Designing a minibinder against UPF0301 protein Tbd_2579

The binder covers a largely nonpolar surface of Tbd_2579, a UPF0301 protein from Thiobacillus denitrificans, where a methionine and proline loop, a strand and a partly helical C-terminal stretch come together. All structures and outcomes described here are computed by a model, and none has been measured.

Target sequence: MENVNLTNHFLIAMPGMVDPNFNGTLTYICDHSDQGALGVVVNRPIDLDLSTLFEQIGLSLPEGLHGEIVYFGGPVQTERGFVLHTPPLTFSSTLTVNDAVSLTTSKDVLEAVSQGAGPEKFIVSLGYAGWSAGQLEDELKQNAWLSVAADPQVIFDLAPEERLPAAMKLLGIDFASLSDEAGHA

Starting binder, 94 residues: QKYKLSEKKRKRLLRKFMRRAGKESKDKGKEEEAAKRLEEQLERAFENLTEEYLEEFVEMVKAAFGDLSEEEIKELRELLYSIWIKAKEKKARR

A model of the two together, with the target as the first chain:
């Protein structure tokens, strides 16, 4: 297996994934190193409205967000909120993934949303997906996942049921086709 | 197996579906390299896949496009099964 860095990639669960936390999932990898990986499932809503979550933590939700839902982000720390957002603003506990995406786990991002000062686009998840050192690489070797460079529009601009199909289409748009240049020299 | 395609035909079909998934690239060298990388990833992903799970993968790709004609579905199946057969043959030689 090649030694690859899958930060800012999607993992697409292959058919035959029997783990109920991950079958049928699209996962965004926020960090991948020789110490392990951290990701967030982005296509699995839970039965919890964002307005209900904000009420539970003592914050008001701006009216334009009252239809938004909370997601299952993964099986680790399912009692905690994990907020993927763009632009990559920095809050008290922010992991900056790249120049487009950050993951924030501190309440201040939600306080900012409540005050109309939050990131332009975001999703709120409960829990995250974690891999210990070498674990993701072993799972790739066993062909549990396809990987593809992520497009943040898939996360922030599509309905949850559209995200996995869109990531599947990204497999046909590899590095070469993502250039902003008109053609090649 | 009945889906064994020449390498040339397999690459032509793969590029066809890549273009359908995205925009045609003006840089054909980059498009060909991307197609090669995708085929290699699919080969690795398919080498231990049962036929039943390969059919599920076919359905995932059909859903991703949402609008394939019956002829395009036949071509997609030919393409994916050809990659799968190639992956199985390469694994058997190791």
């Amino acid at each position: 297996m090649e030694n690859v860095n899958l930060t800012n990639h999607f993992l697409i669960a292959m058919p035959g994934m029997v783990d109920p936390n991950f079958n049928g999932t699209l996962t965004y990898i926020c960090d991948h190193s020789d110490q392990g990986a951290l990701g967030v499932v982005v296509n699995r809503p839970i039965d919890l409205d964002l307005s209900t979550l904000f009420e539970q933590i003592g914050l008001s939700l701006p009216e334009g967000l009252h239809g938004e839902i909370v997601y299952f982000g993964g099986p680790v720390q399912t009692e905690r909120g994990f907020v993927l957002h763009t632009p990559p603003l920095t809050f008290s506990s922010t992991l900056t993934v790249n120049d487009a995406v950050s993951l924030t786990t501190s309440k201040d991002v939600l306080e900012a949303v409540s005050q109309g000062a939050g990131p332009e686009k975001f999703i709120v998840s409960l829990g995250y997906a974690g891999w210990s050192a070498g674990q993701l690489e072993d799972e790739l070797k066993q062909n549990a996942w396809l990987s593809v460079a992520a497009d943040p529009q898939v996360i922030f601009d599509l309905a949850p049921e559209e995200r996995l199909p869109a990531a599947m289409k990204l497999l046909g748009i590899d590095f070469a086709s993502l250039s902003d240049e008109a053609g090649h020299a | 197996q009945k889906y064994k395609l020449s390498e040339k035909k397999r690459k032509r079909l793969l590029r066809k579906f890549m273009r359908r998934a995205g925009k045609e690239s003006k840089d054909k060298g980059k498009e060909e390299e991307a197609a090669k990388r995708l085929e290699e990833q699919l080969e690795r992903a398919f080498e231990n896949l049962t036929e039943e799970y390969l059919e599920e993968f076919v359905e995932m790709v059909k859903a991703a496009f949402g609008d394939l004609s019956e002829e395009e579905i036949k071509e997609l199946r030919e393409l994916l099964y050809s990659i799968w057969i190639k992956a199985k043959e390469k694994k058997a030689r190791r």

Binder helix 1 rests against target Lys169 and Gly172. Helix 2 runs past target Leu171, Leu146 and Met14, while helix 3 covers target Pro15 and Met168. Each design makes replacements in the current lead, which is initially the starting binder.

What does M18R/Q41K/Y53G do to binding?

Prediction: Computed affinity is about the same, so the current lead stays. Binder Arg18 adds a hydrogen bond to the backbone of target Gly172, and Lys41 adds a salt bridge to target Asp174. Gly53 gives up most of the tyrosine's contact with target Pro15 and Gly16. New polar contacts need not bring a net gain.

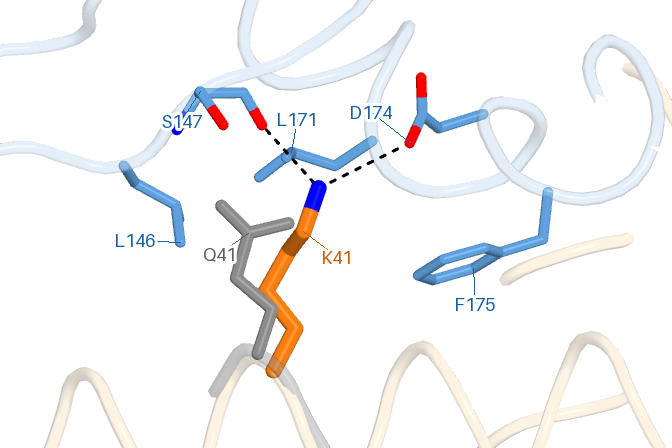
Q41K near target Leu146, Ser147 and Asp174, with the old side chain gray, the new one orange and target residues blue. The close-ups each come from a single predicted structure, whose polar contacts are dashed; the text goes by what most predictions agree on, which may be fewer bonds.

How does M18R/R37L compare with the current lead?

Prediction: There is no clear predicted change, and neither replacement is kept. Binder Arg37 has no steady partner, whereas leucine lies against target Phe175 and Ala176. Arg18 only grazes target Leu171 and Gly172 here, so its hydrogen bond seems to depend on context.

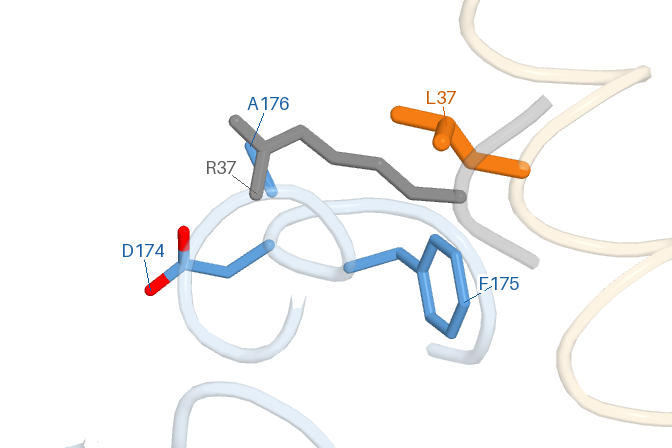
R37L beside target Asp174, Phe175 and Ala176.

What happens with R15K/R20K/R37L?

Prediction: Modelled binding holds level, and the current lead stays. Binder Leu37 again finds target Phe175, but Leu38 loses target Leu171. Neither new lysine engages the target, and the arginines they replace make little or no contact either.

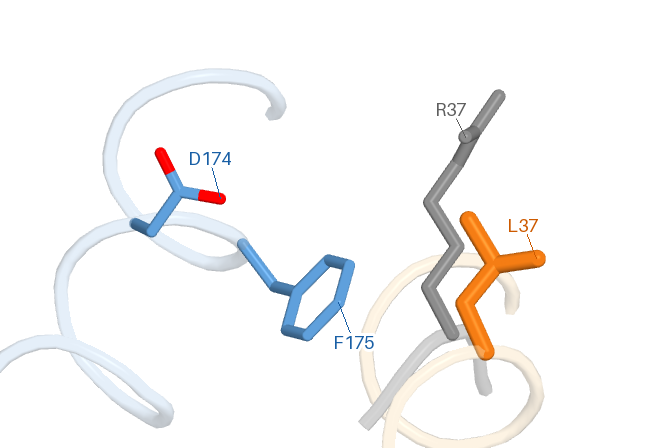
R37L with target Asp174 and Phe175.

How does K26E/D27L/L38W fare?

Prediction: The design is computed to be unfavorable and is dropped. Binder position 38, in helix 2, trades target Leu171 for Phe175, while the two loop replacements only brush the target. Tryptophan may be too bulky for the leucine's place, though its effect is not isolated.

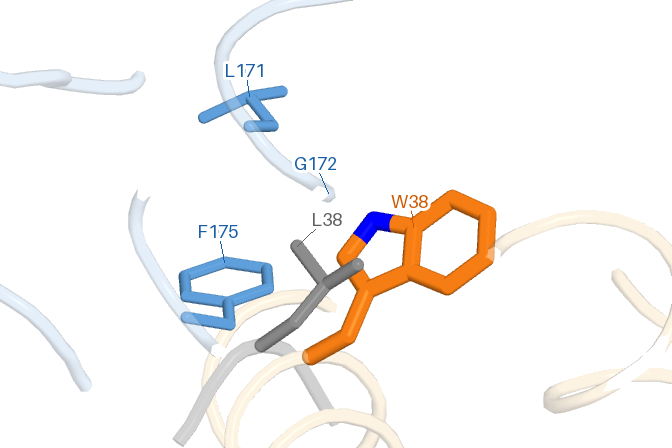
L38W among target Leu171, Gly172 and Phe175.

What follows from R20K/Q41K?

Prediction: Predicted affinity increases, and this design becomes the current lead. Binder Lys41 preserves the glutamine's contact with target Leu146 and its hydrogen bond to the Ser147 backbone, and also reaches target Phe175. Lysine's long hydrocarbon stem and polar tip plausibly suit this mixed site. Binder position 20 stays peripheral, making Q41K the likelier contributor, although it brought no net gain alongside M18R/Y53G.

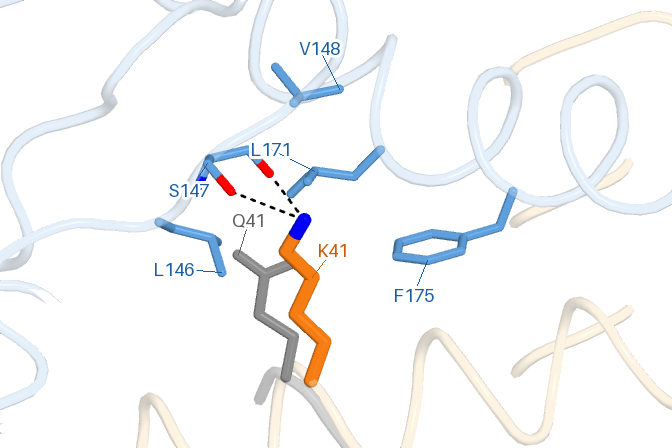
Q41K with target Leu146, Ser147 and Phe175.

What is the effect of F57W/A63V?

Prediction: A large predicted loss rules the pair out. In binder helix 3, Trp57 retains the phenylalanine's partners, target Met14, Pro15, Leu146 and Met168, and adds Leu171. However, binder Arg44, Ala45 and Met60 lose contacts with target Asn143, Met14 and Pro15, respectively. Since Val63 remains at the fringe of target Pro165, a reasonable inference is that the larger ring pries its neighbors away.

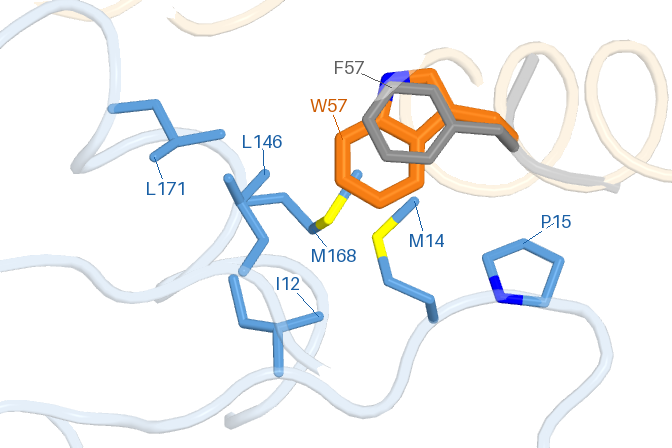
F57W amid target Met14, Pro15, Leu146 and Met168.

How does binding respond to L38V/L49W?

Prediction: Computed affinity decreases sharply, and the design is discarded. In the current lead, binder Leu38 meets target Leu171 and Phe175, and the loop residue Leu49 meets target Met14. The altered binder cannot be placed reliably, so no contacts show whether shortening one leucine or enlarging the other matters more.

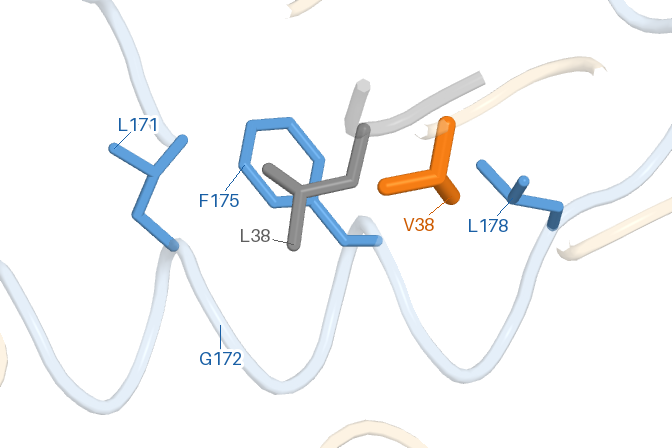
L38V shown with target Leu171, Gly172 and Phe175.

Where does M18I/K41Q leave the design?

Prediction: The pair is predicted to impair binding and is not kept. Binder Ile18 touches target Gly172 as methionine does. Gln41 retains target Leu146 and Ser147 but loses Phe175, and binder Leu38 slips off target Leu171. This supports a preference for lysine at 41 without excluding a cost from isoleucine.

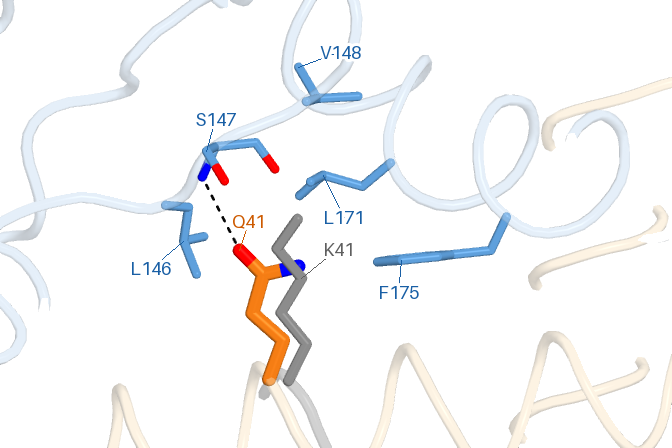
K41Q beside target Leu146, Ser147 and Phe175.

What comes of A34E/M60Y?

Prediction: Modelled affinity decreases, so the current lead stands. Binder Glu34 meets target Phe175 as alanine does, and Tyr60 adds target Leu164 to the methionine's Pro15 and Met168. These contacts do not explain the loss, though placing a carboxylate against a nonpolar ring could be costly.

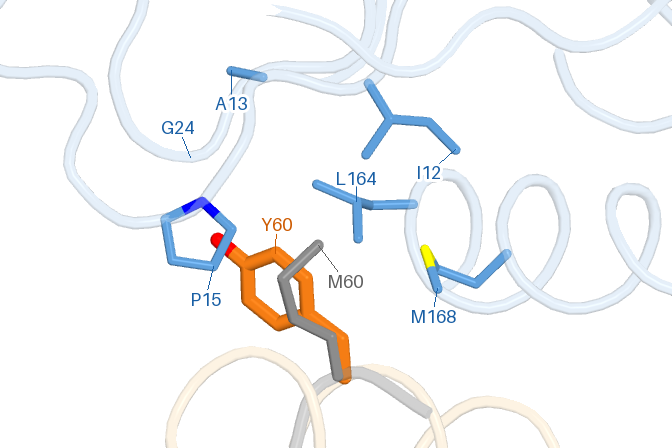
M60Y near target Pro15, Leu164 and Met168.

Does R44H/L49F/A63Y change binding?

Prediction: It gives a predicted loss and is set aside. Binder position 44 still bonds to target Asn143 through its backbone, Phe49 adds target Pro15, and Tyr63 settles against target Pro165. Yet binder Ala34, Leu38 and Ala45 lose target Phe175, Leu171 and Met14, respectively. The added rings may gain local contact at the expense of seating helix 2.

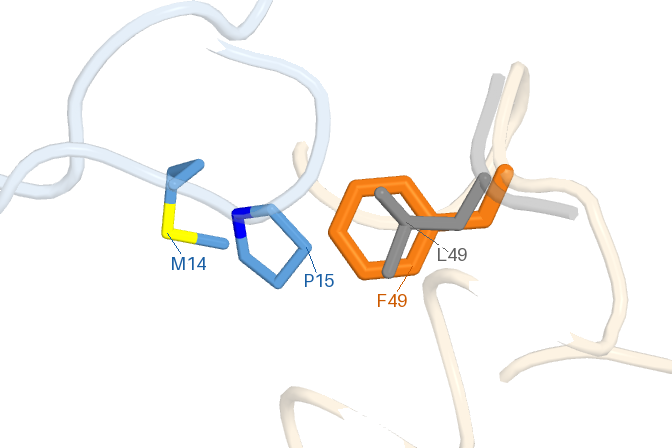
L49F next to target Met14 and Pro15.

How does A21K/K41F/A64Q perform?

Prediction: It is computed to be strongly unfavorable and is dropped. No dependable bound arrangement emerges, leaving the cause uncertain. A phenylalanine side chain at binder position 41 cannot donate a hydrogen bond to target Ser147. The other replacements put long polar side chains where alanines sit near target Gly172 and Pro165.

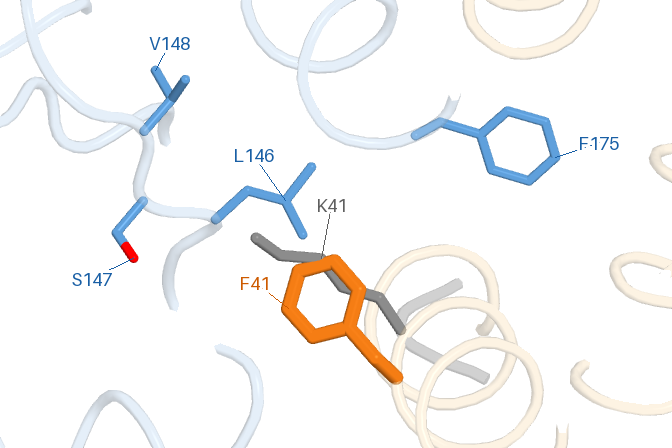
K41F shown with target Leu146, Ser147 and Phe175.

What difference does K20R/R37H/Y53D make?

Prediction: Expected affinity hardly moves, and the current lead is retained. Binder His37 has less contact with target Phe175 than arginine does, Asp53 keeps target Pro15 but not Gly16, and Arg20 has no steady partner. Neither lysine at 20 nor tyrosine at 53 appears essential, though new hydrogen bonds to the target's tail may compensate.

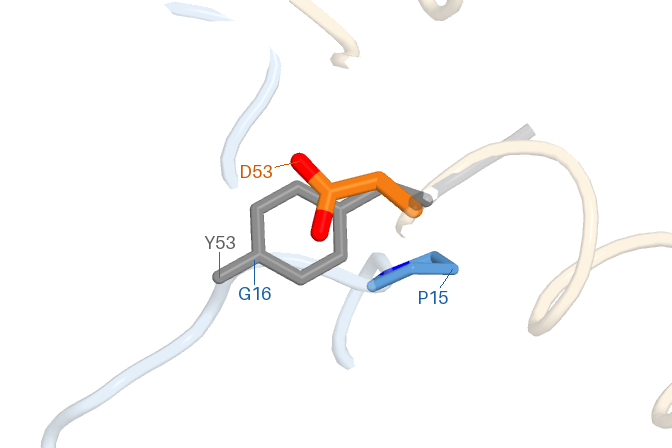
Y53D beside target Pro15 and Gly16.

What results from R37L/Y53G/V61A?

Prediction: A predicted gain makes this the current lead. Binder Leu37 takes over the arginine's contact with target Phe175. Gly53 largely withdraws from target Pro15, which binder Leu49 now reaches, and Ala61, like valine, only skims target Met168. Leucine is a reasonable partner for an aromatic ring, but R37L and Y53G both appear in earlier neutral designs, so the contacts do not single out a cause.

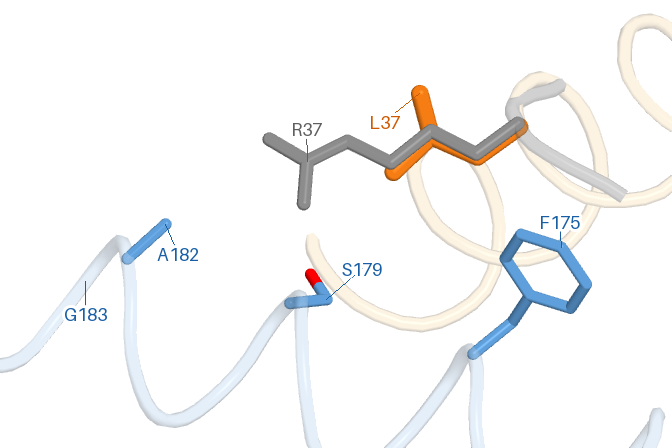
R37L with target Phe175, Ser179, Ala182 and Gly183.

How does M18R/K23A/E33L affect binding?

Prediction: It is predicted to improve binding and becomes the current lead. Where binder Met18 only grazes the target, arginine hydrogen bonds to the backbones of target Gly172 and Asp174. The loop residue Ala23 sits against target Ile173 more closely than lysine does, and Leu33 meets target Leu178 where glutamate has no steady partner. These polar and nonpolar contacts may jointly secure the target's C-terminal stretch.

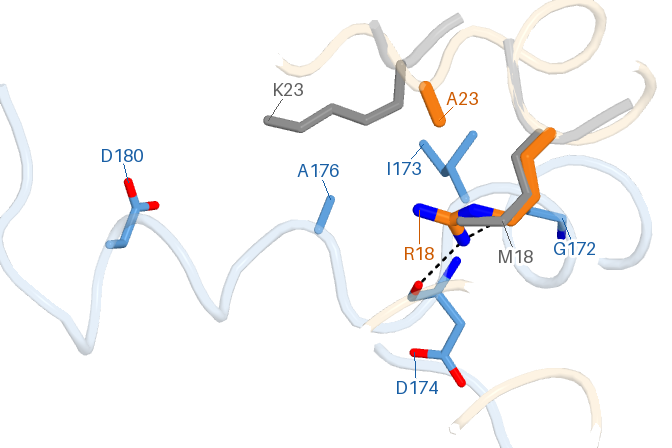
M18R/K23A near target Gly172, Ile173 and Asp174.

What does A23G/K41Q/R44N bring?

Prediction: Computed affinity decreases, and nothing is carried forward. Binder Gly23 loses most of the contact with target Ile173. Gln41 gives up target Leu171, Phe175 and the salt bridge to Asp174, while Asn44 preserves the backbone bond to target Asn143. Removing Lys41 again accompanies a loss, though again with other replacements.

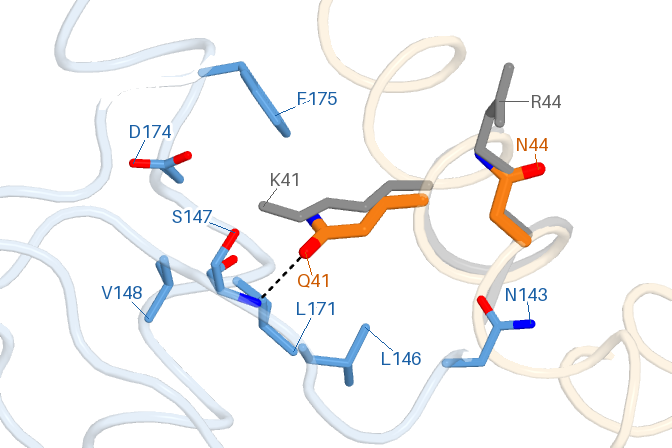
K41Q/R44N with target Asn143, Leu146, Asp174 and Phe175.

How does A34W/N48L turn out?

Prediction: The pair is computed to be unfavorable and is not adopted. Binder Trp34 adds target Gly172, and Leu48 lies closer to target Gln142 and Asn143 than asparagine does. Meanwhile, binder Arg18 loses its bond to target Asp174, and Ala21 leaves target Gly172. Tryptophan may crowd the space that helix 1 uses.

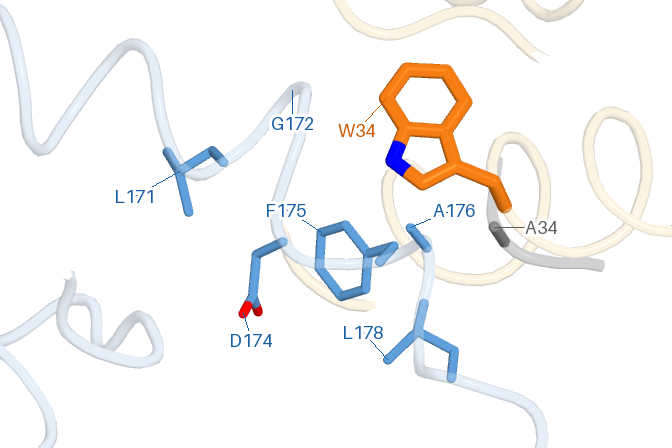
A34W among target Gly172, Asp174 and Phe175.

What is the outcome of G22D/A45M?

Prediction: The predicted loss is large, and the current lead stays. Binder Met45 keeps the alanine's partners, target Met14 and Leu146, and adds Asn143. Asp22 presses on nonpolar target Ile173, which glycine scarcely reaches, and binder Arg18, Ala21 and Ala23 each lose contact along target residues 172 to 174. Crowding at 45, an ill-placed charge or lost loop flexibility could each contribute.

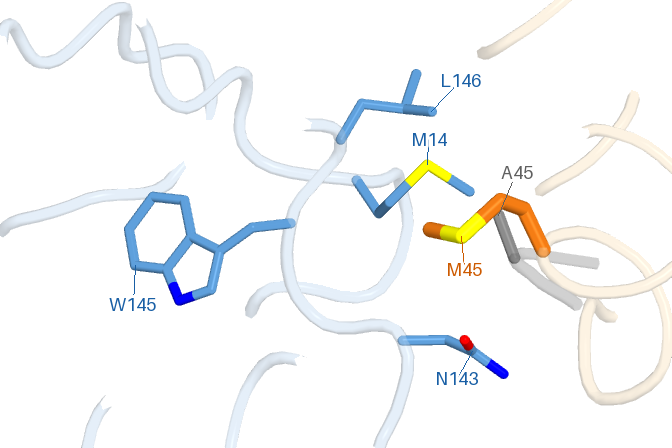
A45M beside target Met14, Asn143, Trp145 and Leu146.

The best design overall carries M18R/R20K/K23A/E33L/R37L/Q41K/Y53G/V61A. It shows a large predicted gain over the start, and its interface is modelled with confidence.

Final sequence: QKYKLSEKKRKRLLRKFRRKAGAESKDKGKEELAAKLLEEKLERAFENLTEEGLEEFVEMAKAAFGDLSEEEIKELRELLYSIWIKAKEKKARR

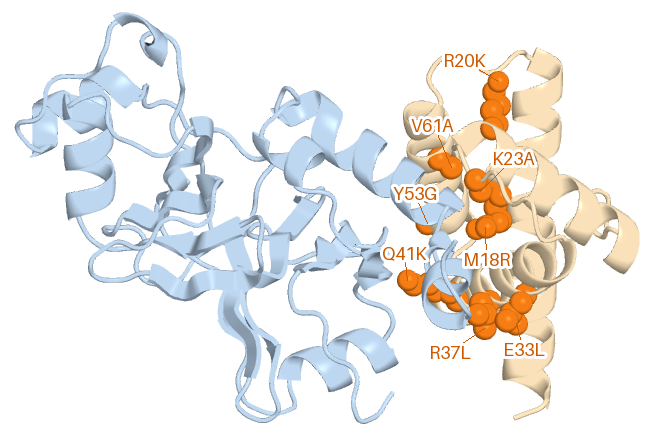
The final complex, with the target pale blue, the binder pale orange and side chains that differ from the start as orange spheres.

The predictions favor a closely fitted nonpolar center. Binder Ala45, Phe46, Leu49, Phe57 and Met60 cover the patch formed by target Met14, Pro15, Leu146 and Met168. Binder Leu33, Ala34, Leu37 and Leu38 extend that cover to target Leu171, Phe175 and Leu178, with Ala23 against target Ile173.

Among polar residues, they favor lysine at binder position 41, with its stem on nonpolar side chains and its contacts to target Ser147 and Asp174. Arginine at 18 can bond to the target backbone in a suitable context. Binder position 44 bonds through its own backbone with each side chain tried, and position 53 can do without a ring.

The predictions disfavor designs that remove binder Lys41, replace Leu38 or add bulk at positions 34, 45, 49, 57 or 60, although each of these changes comes with others. This target appears to prefer small and medium nonpolar side chains around the existing phenylalanines, since larger ones often gain a contact while their neighbors lose theirs.